# Designing a nanobody against PqqD

The site on PqqD, the pyrroloquinoline quinone biosynthesis peptide chaperone from Hyphomicrobiales, mixes hydrophobic side chains with acidic and basic ones across its strands and loops. A binder has to cover the nonpolar patches without burying charges that lack a partner. Every structure here is computed, and each change in binding reflects a prediction about that variant's interface rather than a measurement.

Target: MGDARCADAGLWRSGAHPARRIPSGGQKVSTPRTRAIVSQDARPTLPHHIRIQFDPVRQAWAVLSPERVFWPNDVSLDILRLCDGRSTVAAITDRLAAEYDADAKDVAADVHDFLQEWTDKLLVKL

Starting nanobody: QVQLQESGGGLVQPGGSLRLSCAASGTLARILLLGWYRQAPGKERELVASIFSDGGTAYAESVEGRFTISRDNVKNTLYLQMNSLKPEDTAMYYCRDVIDDSWGQGTQVTVSS

Predicted starting complex, target first:
């Protein structure tokens, strides 16, 4: 259905996926504001208007905003579920690297890139 | 596919109230995200209000405090209660199933003296 165009987090299991360049949006001339940059110490959270809900009709997990739906992959959902406002990006990275038995540097890059894109789209708050 | 039909529009004076209804052919409770949108002549369609399956709501800044979105899963109907109407609220109003991108045919609201 309406798939999100955000980059999904990479595959971190054995045989690590090559790093991908993050698509960046154009300049935000219509709503200028300082871009929030993801740091290792940030404690990301989902804004109150963003929901993760299972869609039983489509048998998939959706991320909902007031007028859009996104269908992230399992790894992206794992990142979002750890965005509880209490875990640092570093802690999220370490936990996912351990859970997936993956190289921490690759996981850190993918977590950073995913969170930056979703923060830029106002789907995650730092 | 859920089919949607709006009703309740009409001519009303400034400061007045209207309640819009949107009847659904399928089970409304299964729809994760429903919304009311409006389109004024010569303008793009814009979100007015949304309601999630968990009951959470969101409103456009221009209508917050004046409009209320709600749904009745027993009657299988989405509502928009519009109070303190202003001439700038004049538009065709549509309900939408955001997940399926399904729209009703619209109901006209005209606010004028």
């Amino acid at each position: 259905m309406g798939d999100a165009r955000c980059a999904d987090a990479g595959l971190w299991r054995s045989g690590a996926h090559p790093a991908r360049r993050i698509p960046s949006g154009g300049q935000k001339v219509s709503t200028p504001r300082t871009r929030a940059i993801v740091s290792q110490d940030a404690r990301p959270t989902l804004p109150h208007h963003i929901r993760i809900q299972f869609d039983p009709v489509r048998q998939a997990w959706a991320v909902l905003s007031p007028e859009r739906v996104f269908w992230p992959n399992d790894v992206s959902l794992d990142i979002l579920r750890l965005c509880d406002g209490r875990s640092t990006v570093a802690a999220i990275t370490d936990r996912l690297a351990a859970e997936y038995d993956a190289d921490a540097k690759d996981v850190a890059a993918d977590v950073h890139d995913f969170l930056q894109e979703w923060t830029d789209k106002l789907l995650v708050k730092l | 596919q859920v089919q949607l039909q709006e009703s309740g529009g009409g001519l009303v004076q400034p400061g007045g109230s209207l309640r819009l209804s949107c009847a659904a052919s399928g089970t409304l409770a299964r729809i994760l995200l429903l919304g009311w949108y409006r389109q004024a002549p010569g303008k793009e369609r814009e979100l007015v209000a949304s309601i999630f399956s968990d009951g959470g709501t969101a409103y456009a800044e221009s209508v917050e405090g004046r409009f209320t979105i709600s749904r009745d899963n027993v009657k299988n109907t989405l509502y928009l209660q519009m109070n303190s109407l202003k001439p700038e609220d004049t538009a065709m109003y549509y309900c939408r199933d955001v997940i399926d991108d399904s729209w009703g045919q619209g109901t006209q609201v005209t606010v004028s003296s």

Numbering is sequential along each chain, not an antibody scheme. All mutations are in the nanobody, and each design is built on and compared with the current lead, initially the starting sequence.

## 1. Leu32Tyr

At first pass, Leu32Tyr in CDR1 seems to hurt predicted binding. Leucine rests against the target's Asp55 and Leu64, whereas tyrosine leaves Leu64 and lies along Gln53, Asp55 and Pro56. The pose shifts, and binder Ser53 loses its hydrogen bond to target Gln53. The ring may be too bulky for the original seat.

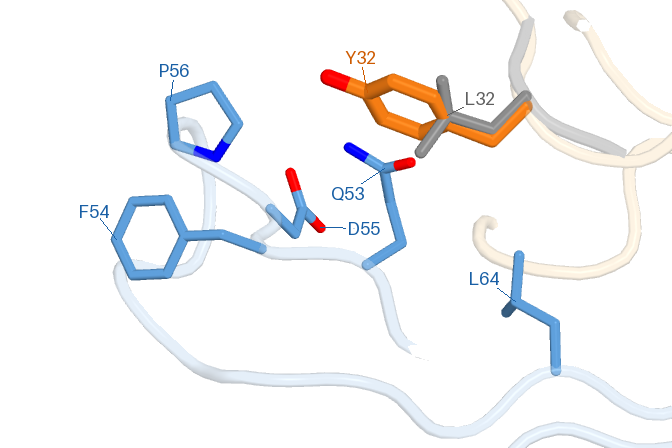
Leu32Tyr near Gln53, Asp55, Pro56 and Leu64, with the old side chain gray, the new one orange and target residues blue. These views use one predicted model apiece and draw its polar contacts as dashes; only those that persist from model to model count as bonds in the text.

## 2. Asp100Gln

The effect of Asp100Gln in CDR3 on predicted binding is strongly negative. Aspartate forms a salt bridge with the target's Arg58, and the variant cannot be placed with confidence. Glutamine is longer and uncharged, so the missing ion pair is the likely cause.

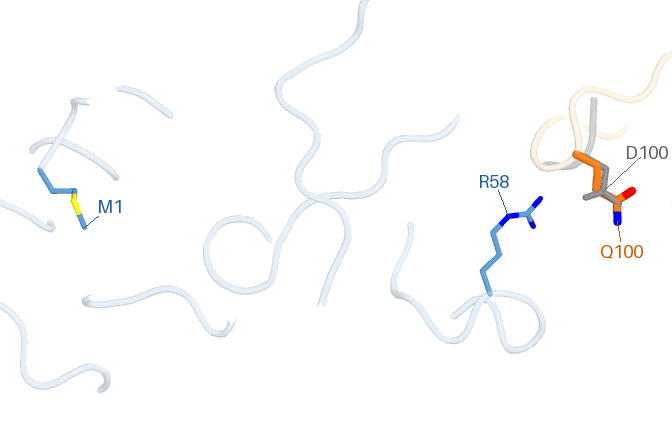
Asp100Gln with target Met1 and Arg58.

## 3. Ser50Pro, Phe52Tyr, Arg96Lys, Asp100Ala

As a result of Ser50Pro, Phe52Tyr, Arg96Lys and Asp100Ala, predicted affinity falls sharply, and no reliable pose emerges. In CDR2, proline cannot replace Ser50's hydrogen bond to the backbone of target Pro66. In CDR3, alanine cannot pair with target Arg58. Either could contribute, but no mutation is isolated.

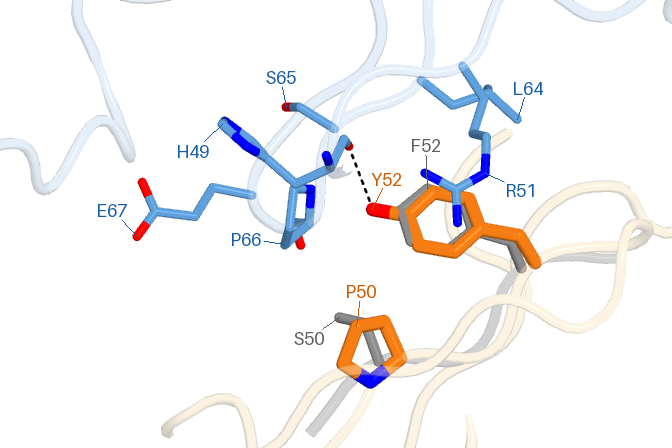
Phe52Tyr and Ser50Pro near target His49, Arg51, Leu64 and Pro66.

## 4. Ile99Trp

For Ile99Trp in CDR3, the predicted binding outlook is very poor. Isoleucine sits against the target's Arg58, Val69 and Trp71. With tryptophan the docking becomes uncertain, suggesting that the space cannot take a large, rigid ring system.

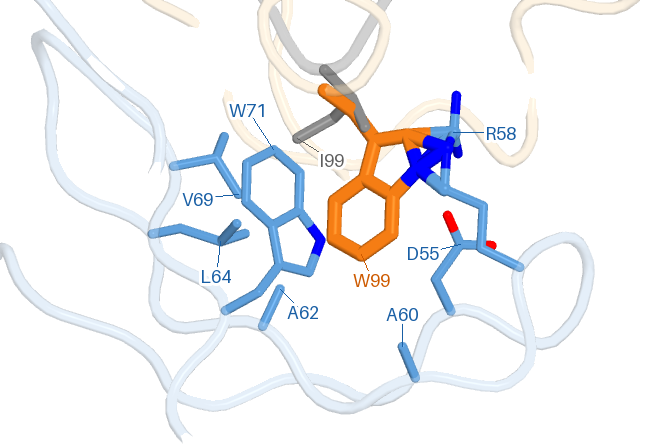
Ile99Trp among target Arg58, Leu64, Val69 and Trp71.

## 5. Ile99Thr

On a first look, Ile99Thr seems neutral for predicted binding. The smaller, more polar threonine only grazes isoleucine's former partners, while binder Leu33 gains contact with target Val69. Tight packing at position 99 appears dispensable. The starting sequence remains the current lead.

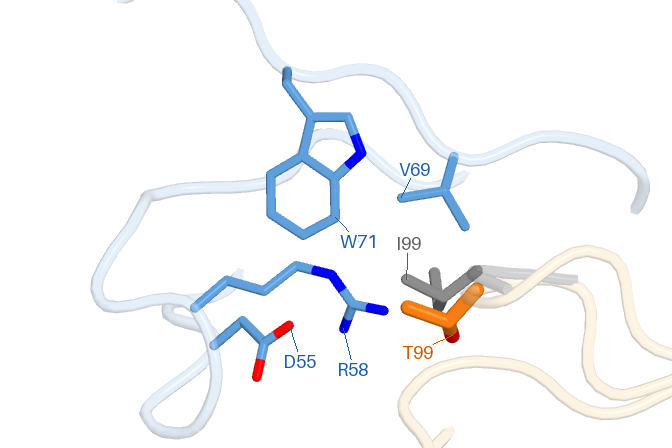
Ile99Thr with target Asp55, Arg58, Val69 and Trp71.

## 6. Phe52Gln

Phe52Gln in CDR2 has a strongly negative effect on modelled binding. Phenylalanine lies against the target's Arg51, Leu64 and Ser65, and glutamine yields no dependable pose. A flexible amide is probably a poor substitute for a flat ring that can cover both an arginine and a leucine.

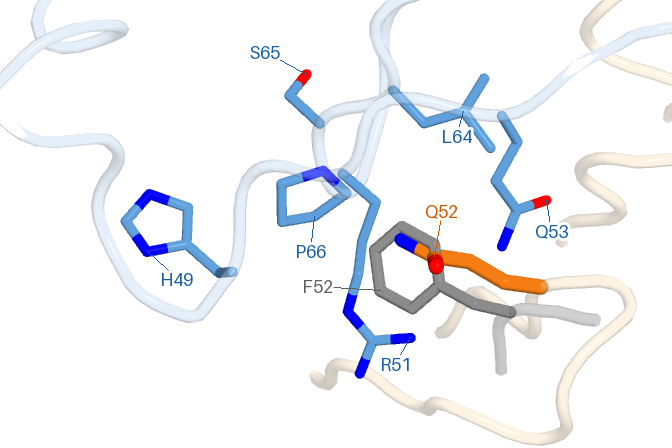
Phe52Gln near target Arg51, Leu64 and Ser65.

## 7. Phe52Tyr

With Phe52Tyr alone, predicted affinity increases. The ring keeps its contacts with target Arg51, Leu64 and Ser65, and the residue now hydrogen bonds to the backbone of His49. The added hydroxyl seems to supply a polar anchor at no cost to packing. This becomes the current lead.

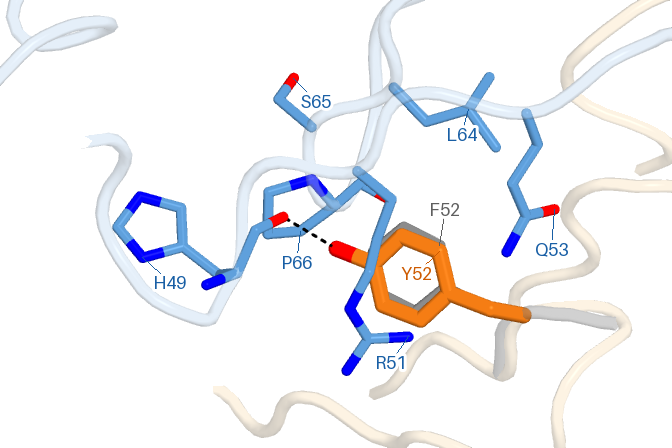
Phe52Tyr with target His49, Arg51, Leu64 and Ser65.

## 8. Leu32Gln, Ala58Met, Arg96Lys, Ile99Asp

The outlook for Leu32Gln, Ala58Met, Arg96Lys and Ile99Asp is much weaker predicted binding, with no trustworthy pose. Polar groups replace hydrocarbon beside target Leu64 and Val69, a long methionine replaces the alanine against Pro66, and the arginine that now hydrogen bonds to Glu67's backbone is exchanged. Their separate costs are unknown.

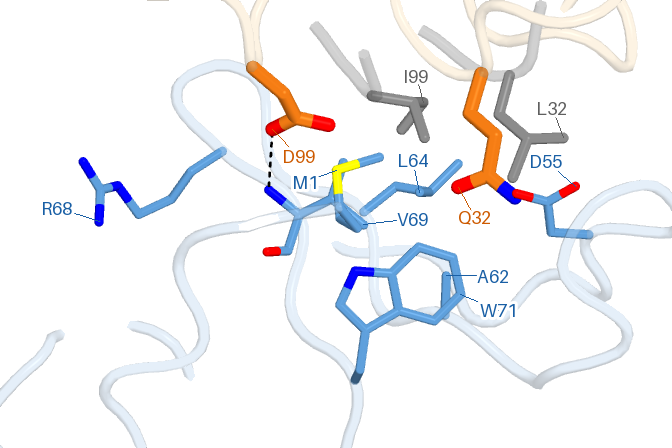
Leu32Gln and Ile99Asp near target Asp55, Leu64, Val69 and Trp71.

## 9. Val98Thr

A quick assessment of Val98Thr in CDR3 suggests that it helps predicted binding. Valine touches the target's Glu67 and Arg68, while threonine packs only against Arg68. A similarly shaped but more polar residue may suit these charged neighbors, though the contacts show no clear reason for the gain. The mutation joins the current lead.

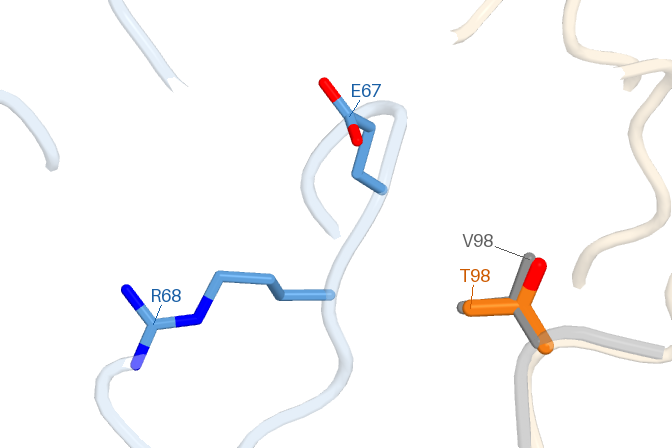
Val98Thr beside target Glu67 and Arg68.

## 10. Leu32Tyr, Leu33Glu, Tyr52His, Asp100Ile

The combined effect of Leu32Tyr, Leu33Glu, Tyr52His and Asp100Ile on predicted binding is severely negative, leaving the pose unresolved. The set repeats an unfavorable tyrosine, puts a charge near target Leu64, removes the hydroxyl that reaches His49 and abandons the Arg58 salt bridge. No single cause can be assigned.

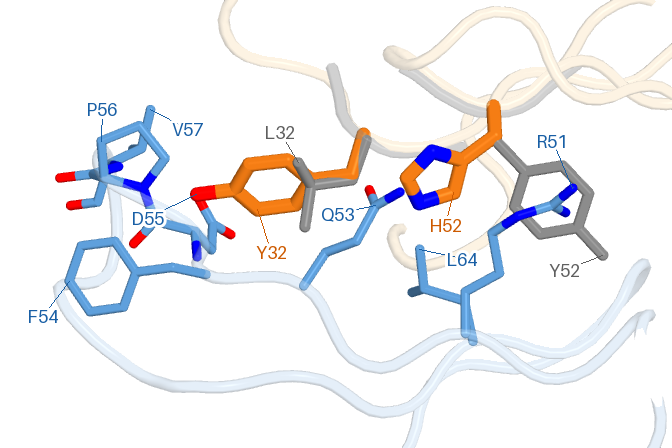
Leu32Tyr and Tyr52His, laid onto the earlier design's pose, near target Arg51, Gln53, Asp55 and Leu64.

## 11. Thr98Phe

As a result of Thr98Phe, predicted affinity decreases. Threonine's contact with target Arg68 gives way to a ring against Glu67. The pose moves, drawing binder Leu47 and Ser50 out of their packing on target Pro66. Extra bulk here seems to unsettle other parts of the interface.

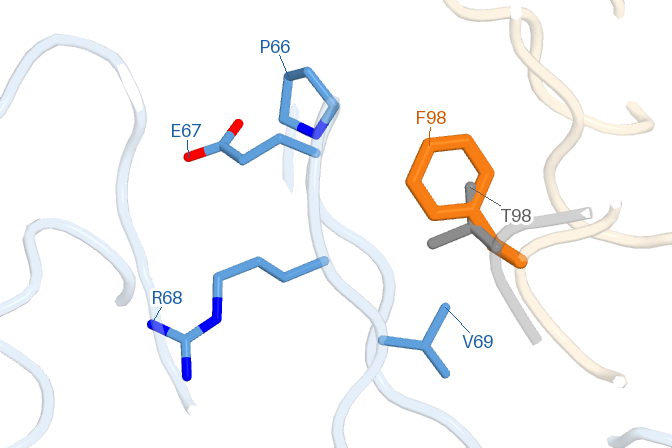
Thr98Phe near target Pro66, Glu67 and Arg68.

## 12. Leu33Val, Gly56Lys, Ala58Val, Ile99Thr

For Leu33Val, Gly56Lys, Ala58Val and Ile99Thr, the predicted binding outlook is positive. In CDR1, Val33 settles against target Leu64 and Val69, where leucine made only glancing contact with the target. In CDR2, Val58 stays on target Pro66, and Lys56 reaches His49 and Arg51 despite sharing the arginine's charge. Thr99 again touches only lightly.

Binder Arg30, Leu32 and Tyr52 also gain contact with target Val57, Trp71 and Pro66, respectively. Better overall packing is a plausible explanation, but the credit belongs to the set, all of which enters the current lead.

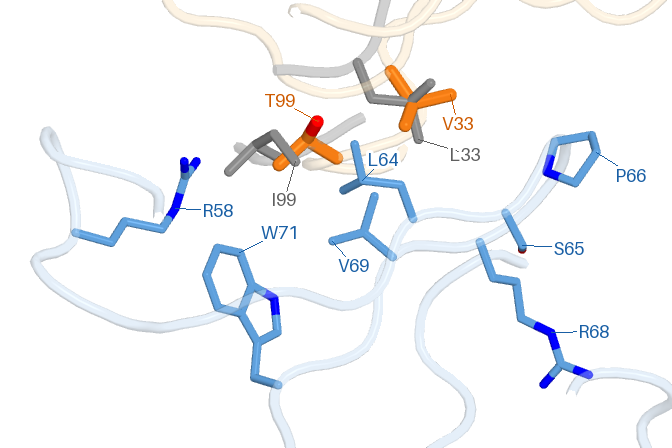
Ile99Thr and Leu33Val with target Arg58, Leu64, Val69 and Trp71.

## 13. Arg30Thr, Val33Thr, Asp54Glu, Val58Tyr

At first pass, Arg30Thr, Val33Thr, Asp54Glu and Val58Tyr together seem to hurt predicted binding. Thr30 still meets target Val57, Glu54 preserves the salt bridge to Arg51, and Tyr58 adds His49 to its Pro66 contact. However, Thr33 only brushes Leu64 and Val69, and binder Leu32 loses target Trp71. Looser hydrophobic packing may be responsible, though no mutation is tested alone.

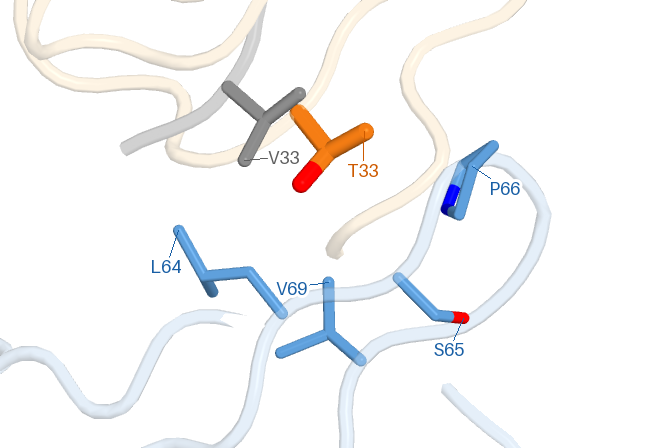
Val33Thr near target Leu64, Ser65, Pro66 and Val69.

## 14. Thr98Phe

On the updated lead, the effect of Thr98Phe on predicted binding is strongly negative. Threonine now contacts both target Glu67 and Arg68, and phenylalanine keeps only Glu67. Binder Tyr37 gains a hydrogen bond to Glu67, but binder Arg96 loses its bond to that residue's backbone. The ring again appears too large for this charged turn.

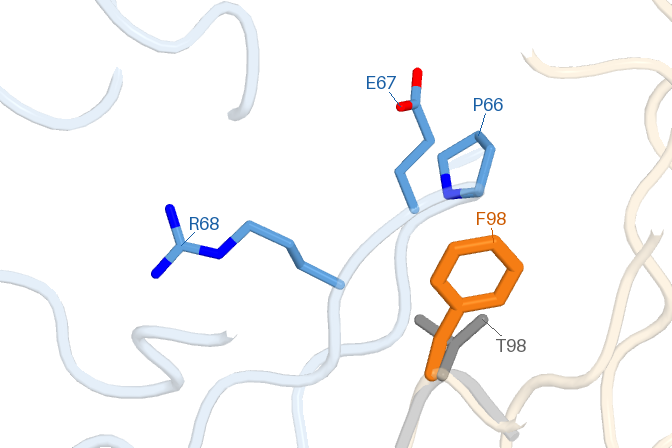
Thr98Phe with target Pro66, Glu67 and Arg68.

## 15. Ser50Asp

With Ser50Asp, predicted affinity drops. Aspartate still touches target Pro66 but loses serine's hydrogen bond to its backbone, and binder Tyr52 loses contact with that proline. A carboxylate cannot donate to a backbone carbonyl as a hydroxyl can, and nearby target Glu67 may also repel it.

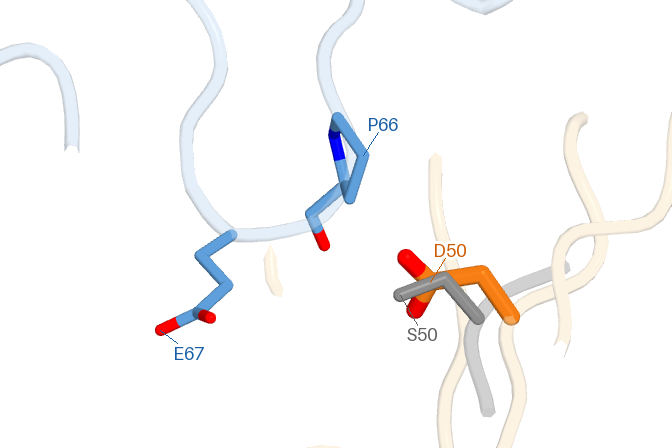
Ser50Asp beside target Pro66 and Glu67.

## 16. Tyr52Leu

The predicted binding outlook for Tyr52Leu is negative. Leucine keeps target Arg51 and Leu64 but gives up Ser65, Pro66 and the hydrogen bond to His49. Hydrophobicity alone seems to do only part of tyrosine's job.

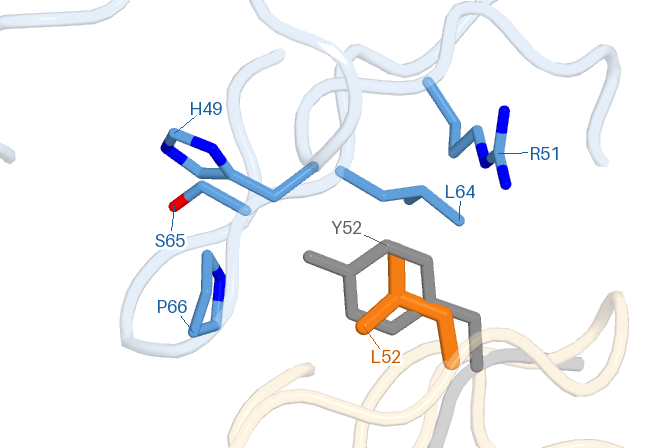
Tyr52Leu near target His49, Arg51, Leu64, Ser65 and Pro66.

## The final design

Design 12 is the best overall, with a confidently modelled interface and far better predicted binding than the start. It carries Leu33Val, Phe52Tyr, Gly56Lys, Ala58Val, Val98Thr and Ile99Thr.

Final nanobody: QVQLQESGGGLVQPGGSLRLSCAASGTLARILVLGWYRQAPGKERELVASIYSDGKTVYAESVEGRFTISRDNVKNTLYLQMNSLKPEDTAMYYCRDTTDDSWGQGTQVTVSS

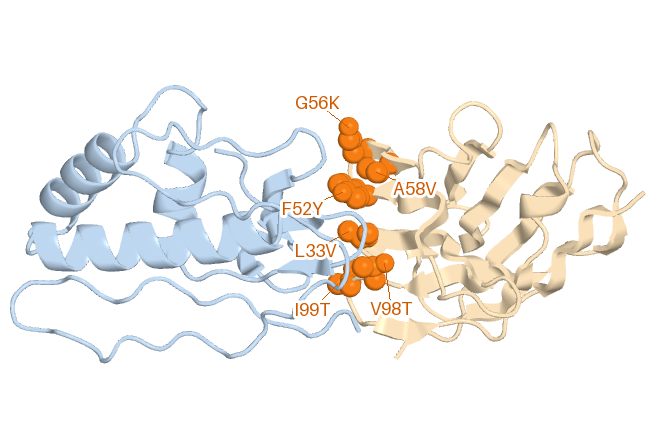
The final complex, with the target pale blue, the binder pale orange and side chains that differ from the start as orange spheres.

## What this target wants

The predictions favor a hydrophobic center held by well-placed polar contacts. Tyrosine at binder position 52 covers target Arg51 and Leu64 through Pro66 while hydrogen bonding to the His49 backbone. Aliphatic residues at 32 and 33 cover Leu64, Val69 and Trp71, although Val33, like Lys56 and Val58, is supported only as part of a set.

Around that center, the models favor a small hydrogen bond donor at 50 for the Pro66 backbone, threonine at 98 beside Glu67 and Arg68, and aspartate at 100 for Arg58. Binder Ser53, Asp54 and Arg96 add polar links to target Gln53, Arg51 and the Glu67 backbone, but none is tested alone. Position 99 accepts isoleucine or threonine.

The predictions argue against large aromatics at 32, 98 and 99, an acid at 50, losing the ring at 52 and removing the charge at 100.